# Side-chain replacements in a minibinder against a SET domain methyltransferase

A loop tryptophan stands out in this site on the target, a SET domain-containing protein-lysine N-methyltransferase. The starting design, a 63-residue minibinder with three helices, laid its first helix beside that ring and across neighbouring loops. All structures and binding outcomes described here were computed, and none came from an assay.

Target sequence: MSSMILGRSKVGKAVFAGRDFVKGEMIIEFTGPLLKKKDLPKRLKPEDDRYVQISKDEFMGASDDFDDYINHSCDPNSGLKEIKGKLILFTIKDIKKGEEITWDYSTTMAEDDWVMACKCGGPNCRKKIGDFKDLPKDLQQKYIQLGIVPQFALDEA

Starting binder: GMSQFQKLQLVRELAGRFEYAVEEYRDPGERAAAVAEVLAELRESFTPEEYAELEAMFREAVQ

This is the structural model for those sequences.
């Protein structure tokens, strides 16, 4: 039985837990080509790859694996940690089989001037996805204590 | 203005929402409203030339 299952949500493809996870458990390593900001594709397409900011000037592109489809939540059950140069998604609370696996995209964002509408639908939805520095201070501290905020985002906060 | 990363991220998110709106809403009125919401956000966020190209691609991808 797979630990992750590809399914659907209001924002398109989504990844669901195929088994129970306990808090602090590794879910998946995010992988993909590393690109400088200037080398990001200029052509826009609906099948555009997943990009994750990994530094002020670098982005990780798509892996063609489950990590490409893990959606945002303003009340996430998981978060990304950098460990010895690897970007790994860990649970930050228990996840039951069948729950959507999510992380808060704002934990790794440091791109001023823009926010994206959030459709996660949770009771604590911020309605927008933007930079880490613009999150409420209580939430910033929670995420910092959990170890799911990279240094480059902290430096901008 | 949006950075290139922000453009790529928004296109991907809107494409997913567009696909869901077209494929999962069964009531024609609800479907039309959901599609219109996505297209309004696309129009607001991109140039007219980008909007026209992306809208066409979004529609093609769900056919």

Each variant was built on and compared with the parent, meaning the best design up to that point. Replacements always refer to the binder.

## Glu24Pro+Phe46Met

With Glu24Pro+Phe46Met, predicted association with the target deteriorated sharply, and the parent was kept. The variant could not be placed reliably. In the parent, Glu24 formed a salt bridge with target Arg8, and Phe46 lay against target Leu44. Proline removed the charge and may also have distorted the end of helix 1.

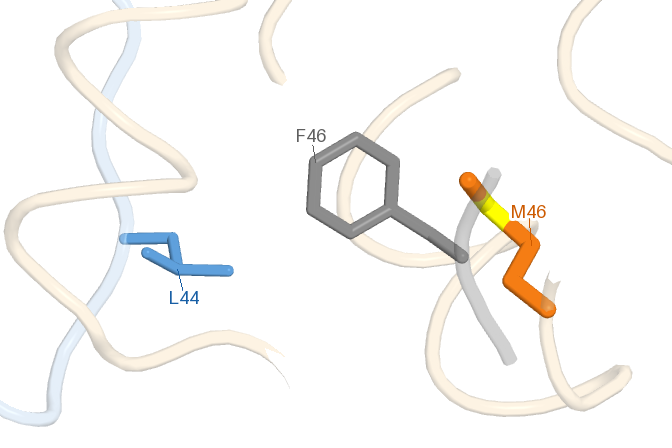
Phe46Met beside target Leu44, overlaid on the parent's pose, with the old side chain gray, the new one orange and the target blue. Only one of the repeated predictions is pictured each time, with dashes for its possible hydrogen bonds; only those that persist from model to model count as bonds in the text.

## Met2Leu+Glu44Arg+Glu53Asp

Applied to the parent, Met2Leu+Glu44Arg+Glu53Asp strongly disfavored modelled binding and was dropped. No dependable complex emerged. Binder Met2 had rested on target Trp114, the loop tryptophan, while neither glutamate had a steady target partner, so the contacts did not explain a loss this large.

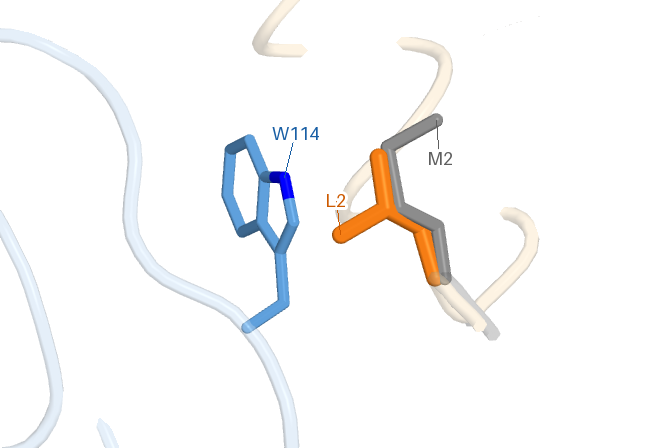
Met2Leu beside target Trp114, overlaid on the parent's pose.

## Leu8Met+Phe58Glu

Once Leu8Met+Phe58Glu was made, binding was expected to be poorer, and the parent stayed. Binder Leu8 had nestled among target Leu40, Leu44, Asp48 and Tyr51; methionine kept only Tyr51 and added Pro41. Branched leucine may have filled this space better. In helix 3, Glu58 still met target Pro46, but set a charge against its nonpolar ring.

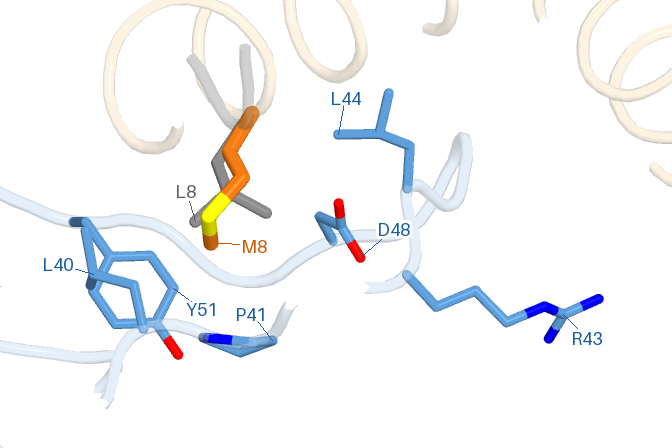
Leu8Met among target Leu40, Pro41, Leu44, Asp48 and Tyr51.

## Tyr25Lys+Leu54Phe+Phe58Val

The prediction for Tyr25Lys+Leu54Phe+Phe58Val was that binding would be compromised, and it was set aside. Binder position 54 shifted from target Leu44 to Pro46, which the shorter Val58 no longer reached. Lys25 gave up a glancing contact with target Lys10. New salt bridges to target Asp48 and Lys13 apparently did not offset the disturbed packing.

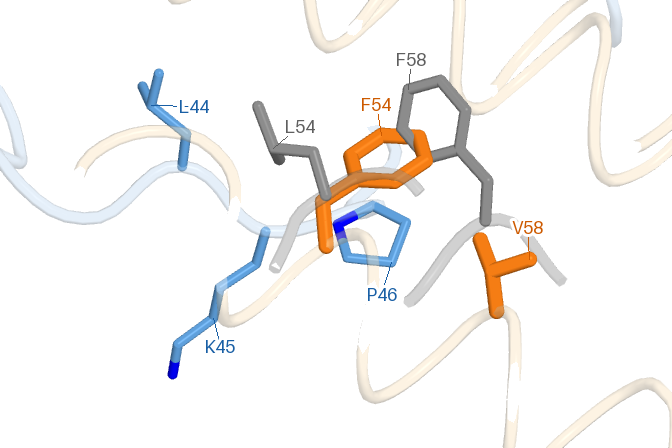
Leu54Phe+Phe58Val beside target Leu44, Lys45 and Pro46.

## Ser3Arg+Arg12Gly+Glu41Asp

Ser3Arg+Arg12Gly+Glu41Asp was predicted to be highly detrimental to binding and was discarded. Its placement was uncertain. Binder Arg12 had hydrogen-bonded to the backbone of target Asp48 and Asp68 while lying along Asp49 and Arg50. Glycine offered no such reach and tends to loosen helices. The serine that had bonded to target Glu111 was gone too.

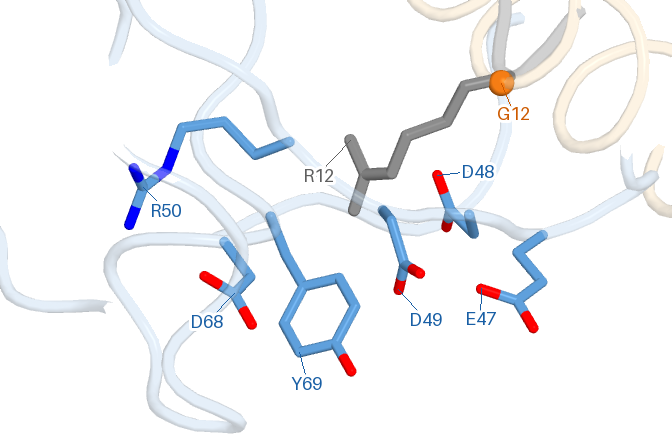
Arg12Gly near target Asp48, Asp49, Arg50 and Asp68.

## Gln4Ala+Gln6Tyr+Glu37Asp

With Gln4Ala+Gln6Tyr+Glu37Asp, modelled association weakened greatly, so the parent remained. Ala4 could not make glutamine's hydrogen bonds to the backbone of target Pro41 and Lys42. Tyr6 exchanged a bond to the target's Glu111 backbone for one to Asp131, while Asp37 preserved the salt bridge with target Lys119. Losing the backbone bonds may have unsettled the start of helix 1.

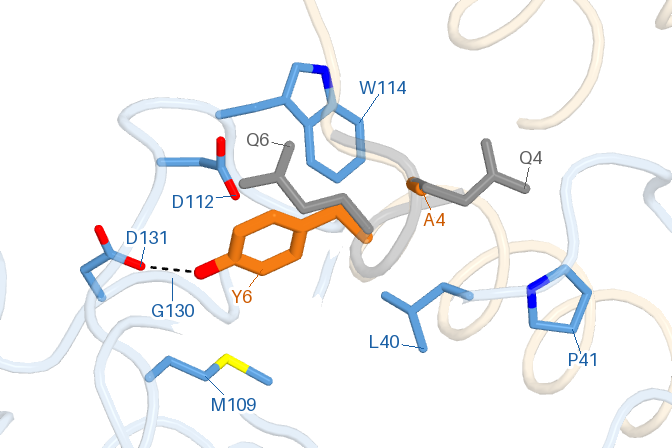
Gln4Ala+Gln6Tyr with target Leu40, Pro41, Met109, Trp114 and Asp131.

## Arg12Leu+Glu19Asp

On the parent, Arg12Leu+Glu19Asp heavily disfavored predicted binding and was not kept. No convincing bound arrangement appeared. Binder Glu19 had only grazed target Arg8, making position 12 the likelier cause. Leucine suits a helix, but its side chain cannot donate hydrogen bonds to the target's backbone.

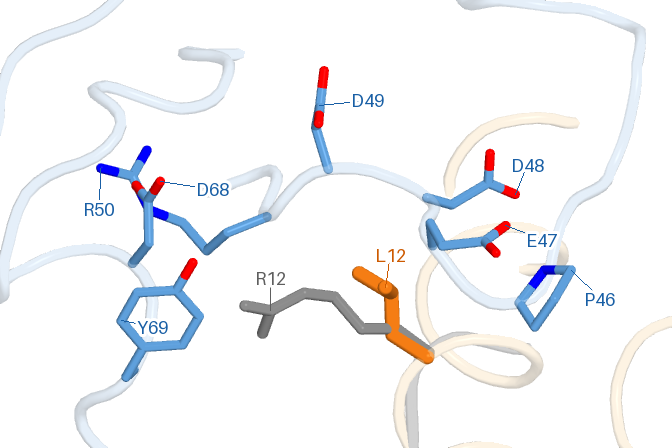
Arg12Leu near target Asp48, Asp49 and Asp68, overlaid on the parent's pose.

## Phe5Leu+Glu24Gln

After Phe5Leu+Glu24Gln, binding was expected to be much poorer, and the variant was dropped. Leu5 still met target Tyr51 and Phe59 but lost Glu111, as did binder Ser3. Neutral Gln24 merely brushed target Arg8. Either the missing aromatic ring or the missing salt bridge could have been responsible.

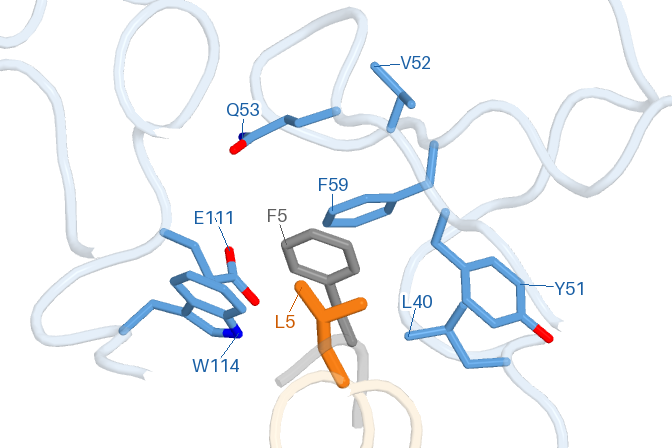
Phe5Leu among target Tyr51, Phe59 and Glu111.

## Glu24Ala+Glu50Asp+Met57Leu

Modelling suggested that Glu24Ala+Glu50Asp+Met57Leu would severely compromise binding, so the parent stood. Ala24 had no hold on target Arg8, Leu57 kept target Pro46 but lost Lys45, and position 50 stayed marginal. Another large loss without Glu24 pointed to its salt bridge, although helix 1 also shed some packing.

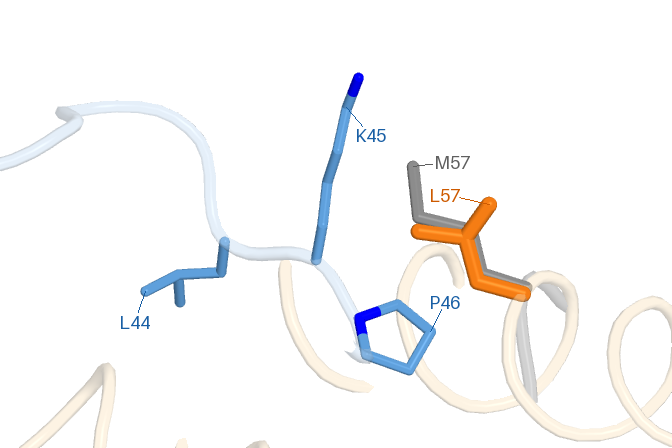
Met57Leu beside target Leu44, Lys45 and Pro46.

## Glu24Asn+Glu37Phe

Glu24Asn+Glu37Phe was predicted to be very damaging to binding and was discarded. The binder found no reliable position. These glutamates, on helices 1 and 2, had paired with target Arg8 and Lys119 respectively. Neutralizing both probably removed the charge complementarity at that end of the interface.

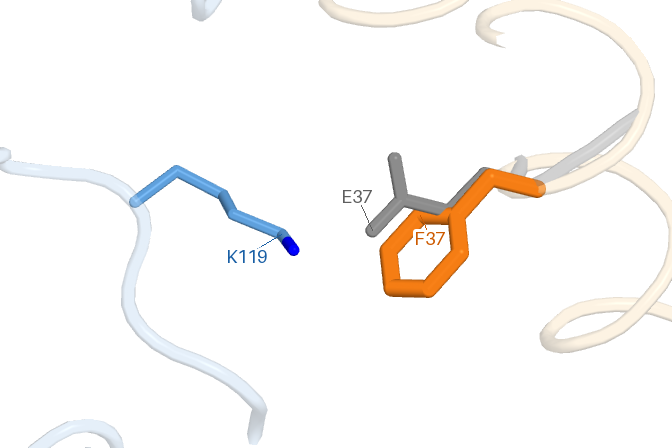
Glu37Phe beside target Lys119, overlaid on the parent's pose.

## Gln4Asp+Gln6Val

With Gln4Asp+Gln6Val, computed association deteriorated, and the parent was retained. Asp4 gained a salt bridge with target Lys42, and Val6 still lay against target Glu111 and Trp114. Both positions, however, lost their hydrogen bonds to the target's backbone, and the new charge pair seemingly fell short of replacing them.

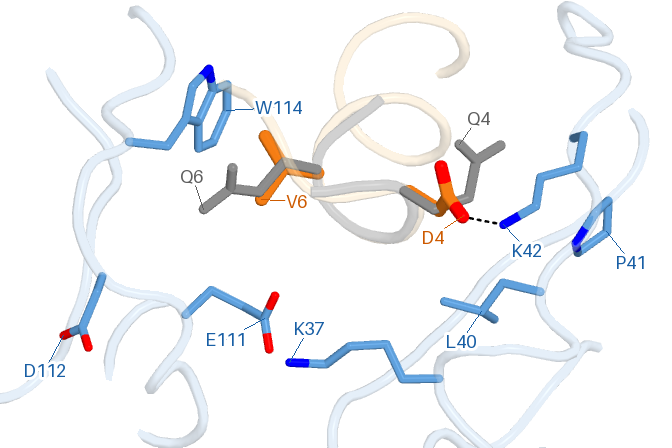
Gln4Asp+Gln6Val with target Pro41, Lys42, Glu111 and Trp114.

## Gln6Gly+Gln9Met+Glu13Phe

Applied to the parent, Gln6Gly+Gln9Met+Glu13Phe favored predicted binding, and this variant became the new parent. Binder Gln9 and Glu13 had both leaned on target Met116. Met9 now reached target Tyr105 and Met109, and Phe13 spread across target Val11, Met116, Ala117 and Lys119. Binder Glu41 also gained a salt bridge with that lysine. The added nonpolar packing plausibly outweighed the contacts that Gly6 gave up, though no replacement could be credited alone.

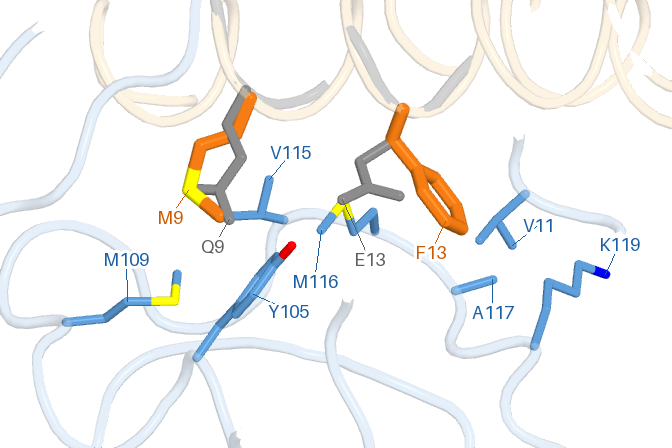
Gln9Met+Glu13Phe among target Val11, Tyr105, Met109, Met116, Ala117 and Lys119.

## Arg12Lys+Glu53Met

Once Arg12Lys+Glu53Met was made, binding was expected to be poorer, and neither replacement was kept. Lys12 still lay along target Asp48, Asp49 and Arg50 but made none of arginine's hydrogen bonds to the backbone. Binder position 53 remained peripheral. Positive charge alone therefore seemed insufficient, perhaps because arginine's broad guanidinium group can span several carbonyls.

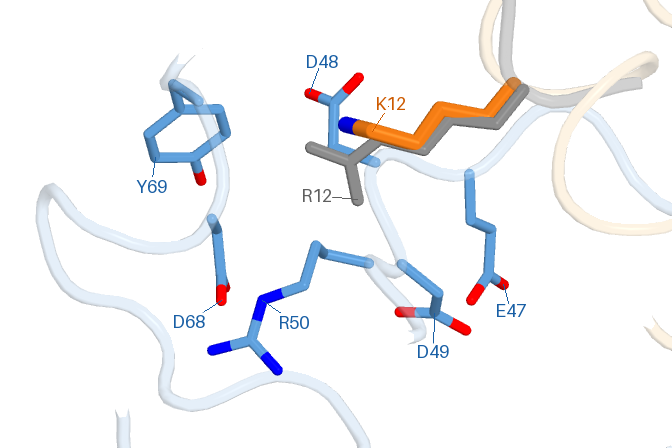
Arg12Lys near target Asp48, Asp49, Arg50 and Asp68.

## Met2Leu+Phe13Gln

The prediction for Met2Leu+Phe13Gln was that binding would improve, and both replacements were carried forward. Gln13 stayed against target Val11 and Met116 and added a hydrogen bond to the Ala117 backbone, which may have suited this partly polar spot better than a ring. Leu2 kept target Val115 and added Asp112. Their shares were not separable, but the earlier loss involving Met2Leu now looked more attributable to its companions or its context.

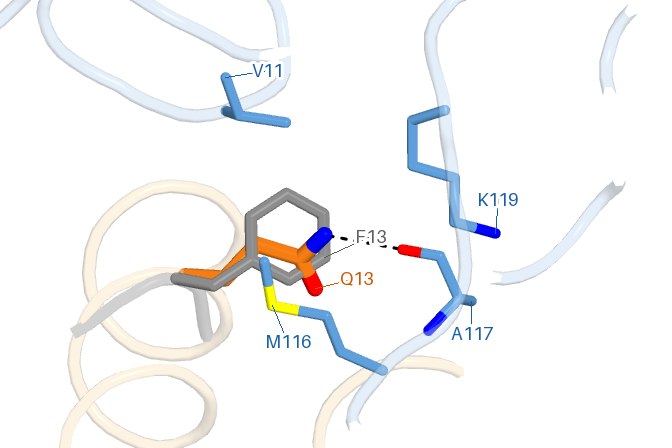
Phe13Gln with target Val11, Met116, Ala117 and Lys119.

## Gly6Leu+Ser45Gln+Glu53Tyr

Gly6Leu+Ser45Gln+Glu53Tyr was predicted to be strongly detrimental to binding and was dropped. No trustworthy complex was obtained. These positions had only skimmed the target, so lost contacts explained little. Leucine might have crowded target Asp112 and Val115 where glycine had left room.

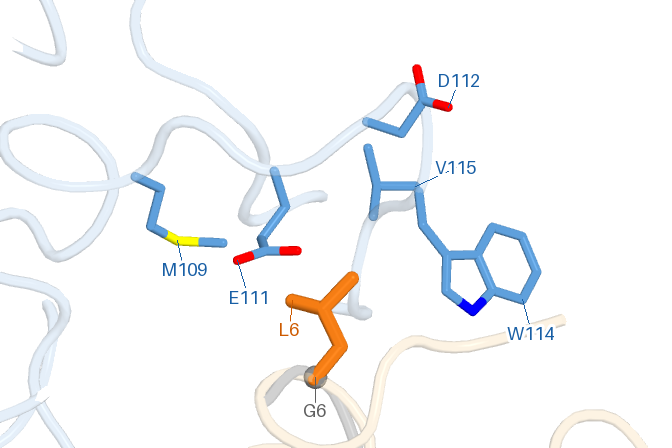
Gly6Leu near target Glu111, Asp112, Trp114 and Val115.

## Leu10Tyr+Phe58Gln

With Leu10Tyr+Phe58Gln, modelled association fell steeply, leaving the parent in place. The bound arrangement was unresolved. Binder Leu10 had contacted target Met116, and binder Phe58 had covered target Pro46. A bulkier ring at the first position and a polar amide at the second may each have spoiled a nonpolar fit.

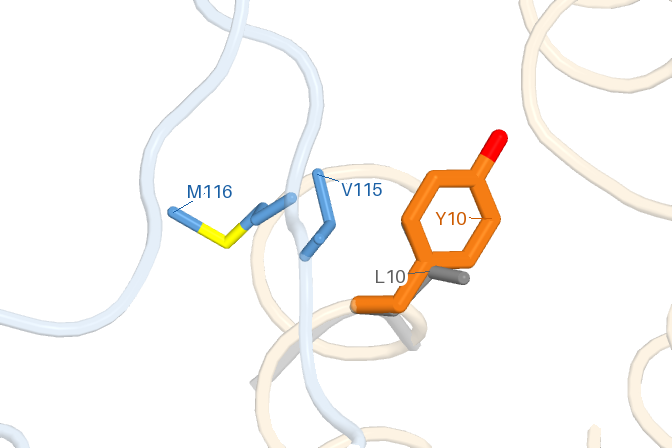
Leu10Tyr beside target Val115 and Met116.

## Lys7Thr+Leu54Ile

On the parent, Lys7Thr+Leu54Ile greatly disfavored computed binding and was set aside. The variant could not be positioned with confidence. Binder Lys7 and Leu54 had both pressed against target Leu44 from different helices. Threonine and isoleucine branch close to the backbone, which could have impaired that packing or the helices themselves.

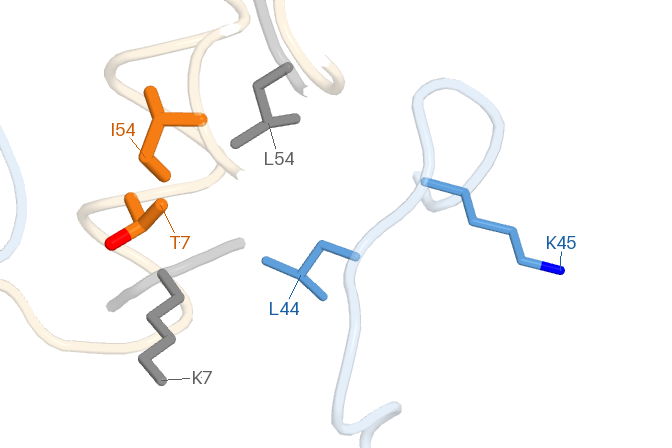
Lys7Thr+Leu54Ile beside target Leu44 and Lys45.

## Leu2Ile+Phe5Ser+Arg17Trp

After Leu2Ile+Phe5Ser+Arg17Trp, binding was expected to be far poorer, and the parent was kept. No clear binding mode emerged. Binder Phe5 had sat among target Tyr51, Val52, Gln53, Phe59 and Glu111, a space serine probably could not fill. Trp17 removed a positive charge near target Lys119 but added bulk; its effect, like that of Ile2, was not isolated.

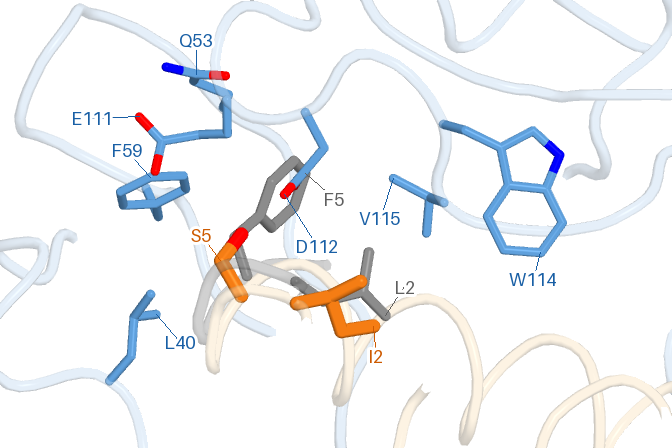
Leu2Ile+Phe5Ser with target Gln53, Phe59, Glu111, Asp112 and Val115, overlaid on the parent's pose.

## Met2Leu+Gln6Gly+Gln9Met+Glu13Gln

The best design overall differed from the start by Met2Leu+Gln6Gly+Gln9Met+Glu13Gln. Its predicted binding was far better, and its interface was modelled with confidence.

Final binder: GLSQFGKLMLVRQLAGRFEYAVEEYRDPGERAAAVAEVLAELRESFTPEEYAELEAMFREAVQ

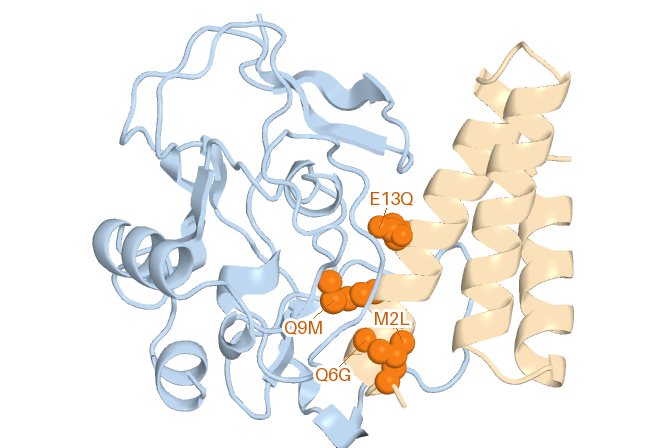
The whole final complex, with the target pale blue, the binder pale orange and the side chains that differ from the start as orange spheres.

## What the target wants from a binder

The predictions favored an interface carried by helix 1, with aromatic Phe5 against target Tyr51 and Phe59, aliphatic Leu8 by target Leu40 and Leu44, Arg12 bonding to the target's backbone, and acidic Glu24 opposite target Arg8. Binder Glu37 paired with target Lys119, while nonpolar Phe46, Leu54, Met57 and Phe58 covered the target's Leu44 and Pro46.

The predicted gains came along the target's stretch from Tyr105 to Lys119. They accompanied leucine at binder position 2, glycine at 6, a flexible nonpolar methionine at 9, and a glutamine at 13 that both packed and hydrogen-bonded. Close packing on target Trp114 did not persist in the final design.

Every variant combined replacements, so preferences at single positions remained inferences. Within that limit, the predictions argued against replacing binder Arg12 even with lysine, neutralizing Glu24, removing the rings of Phe5 or Phe58, giving up the amide of Gln4, or reshaping the side chains around target Leu44.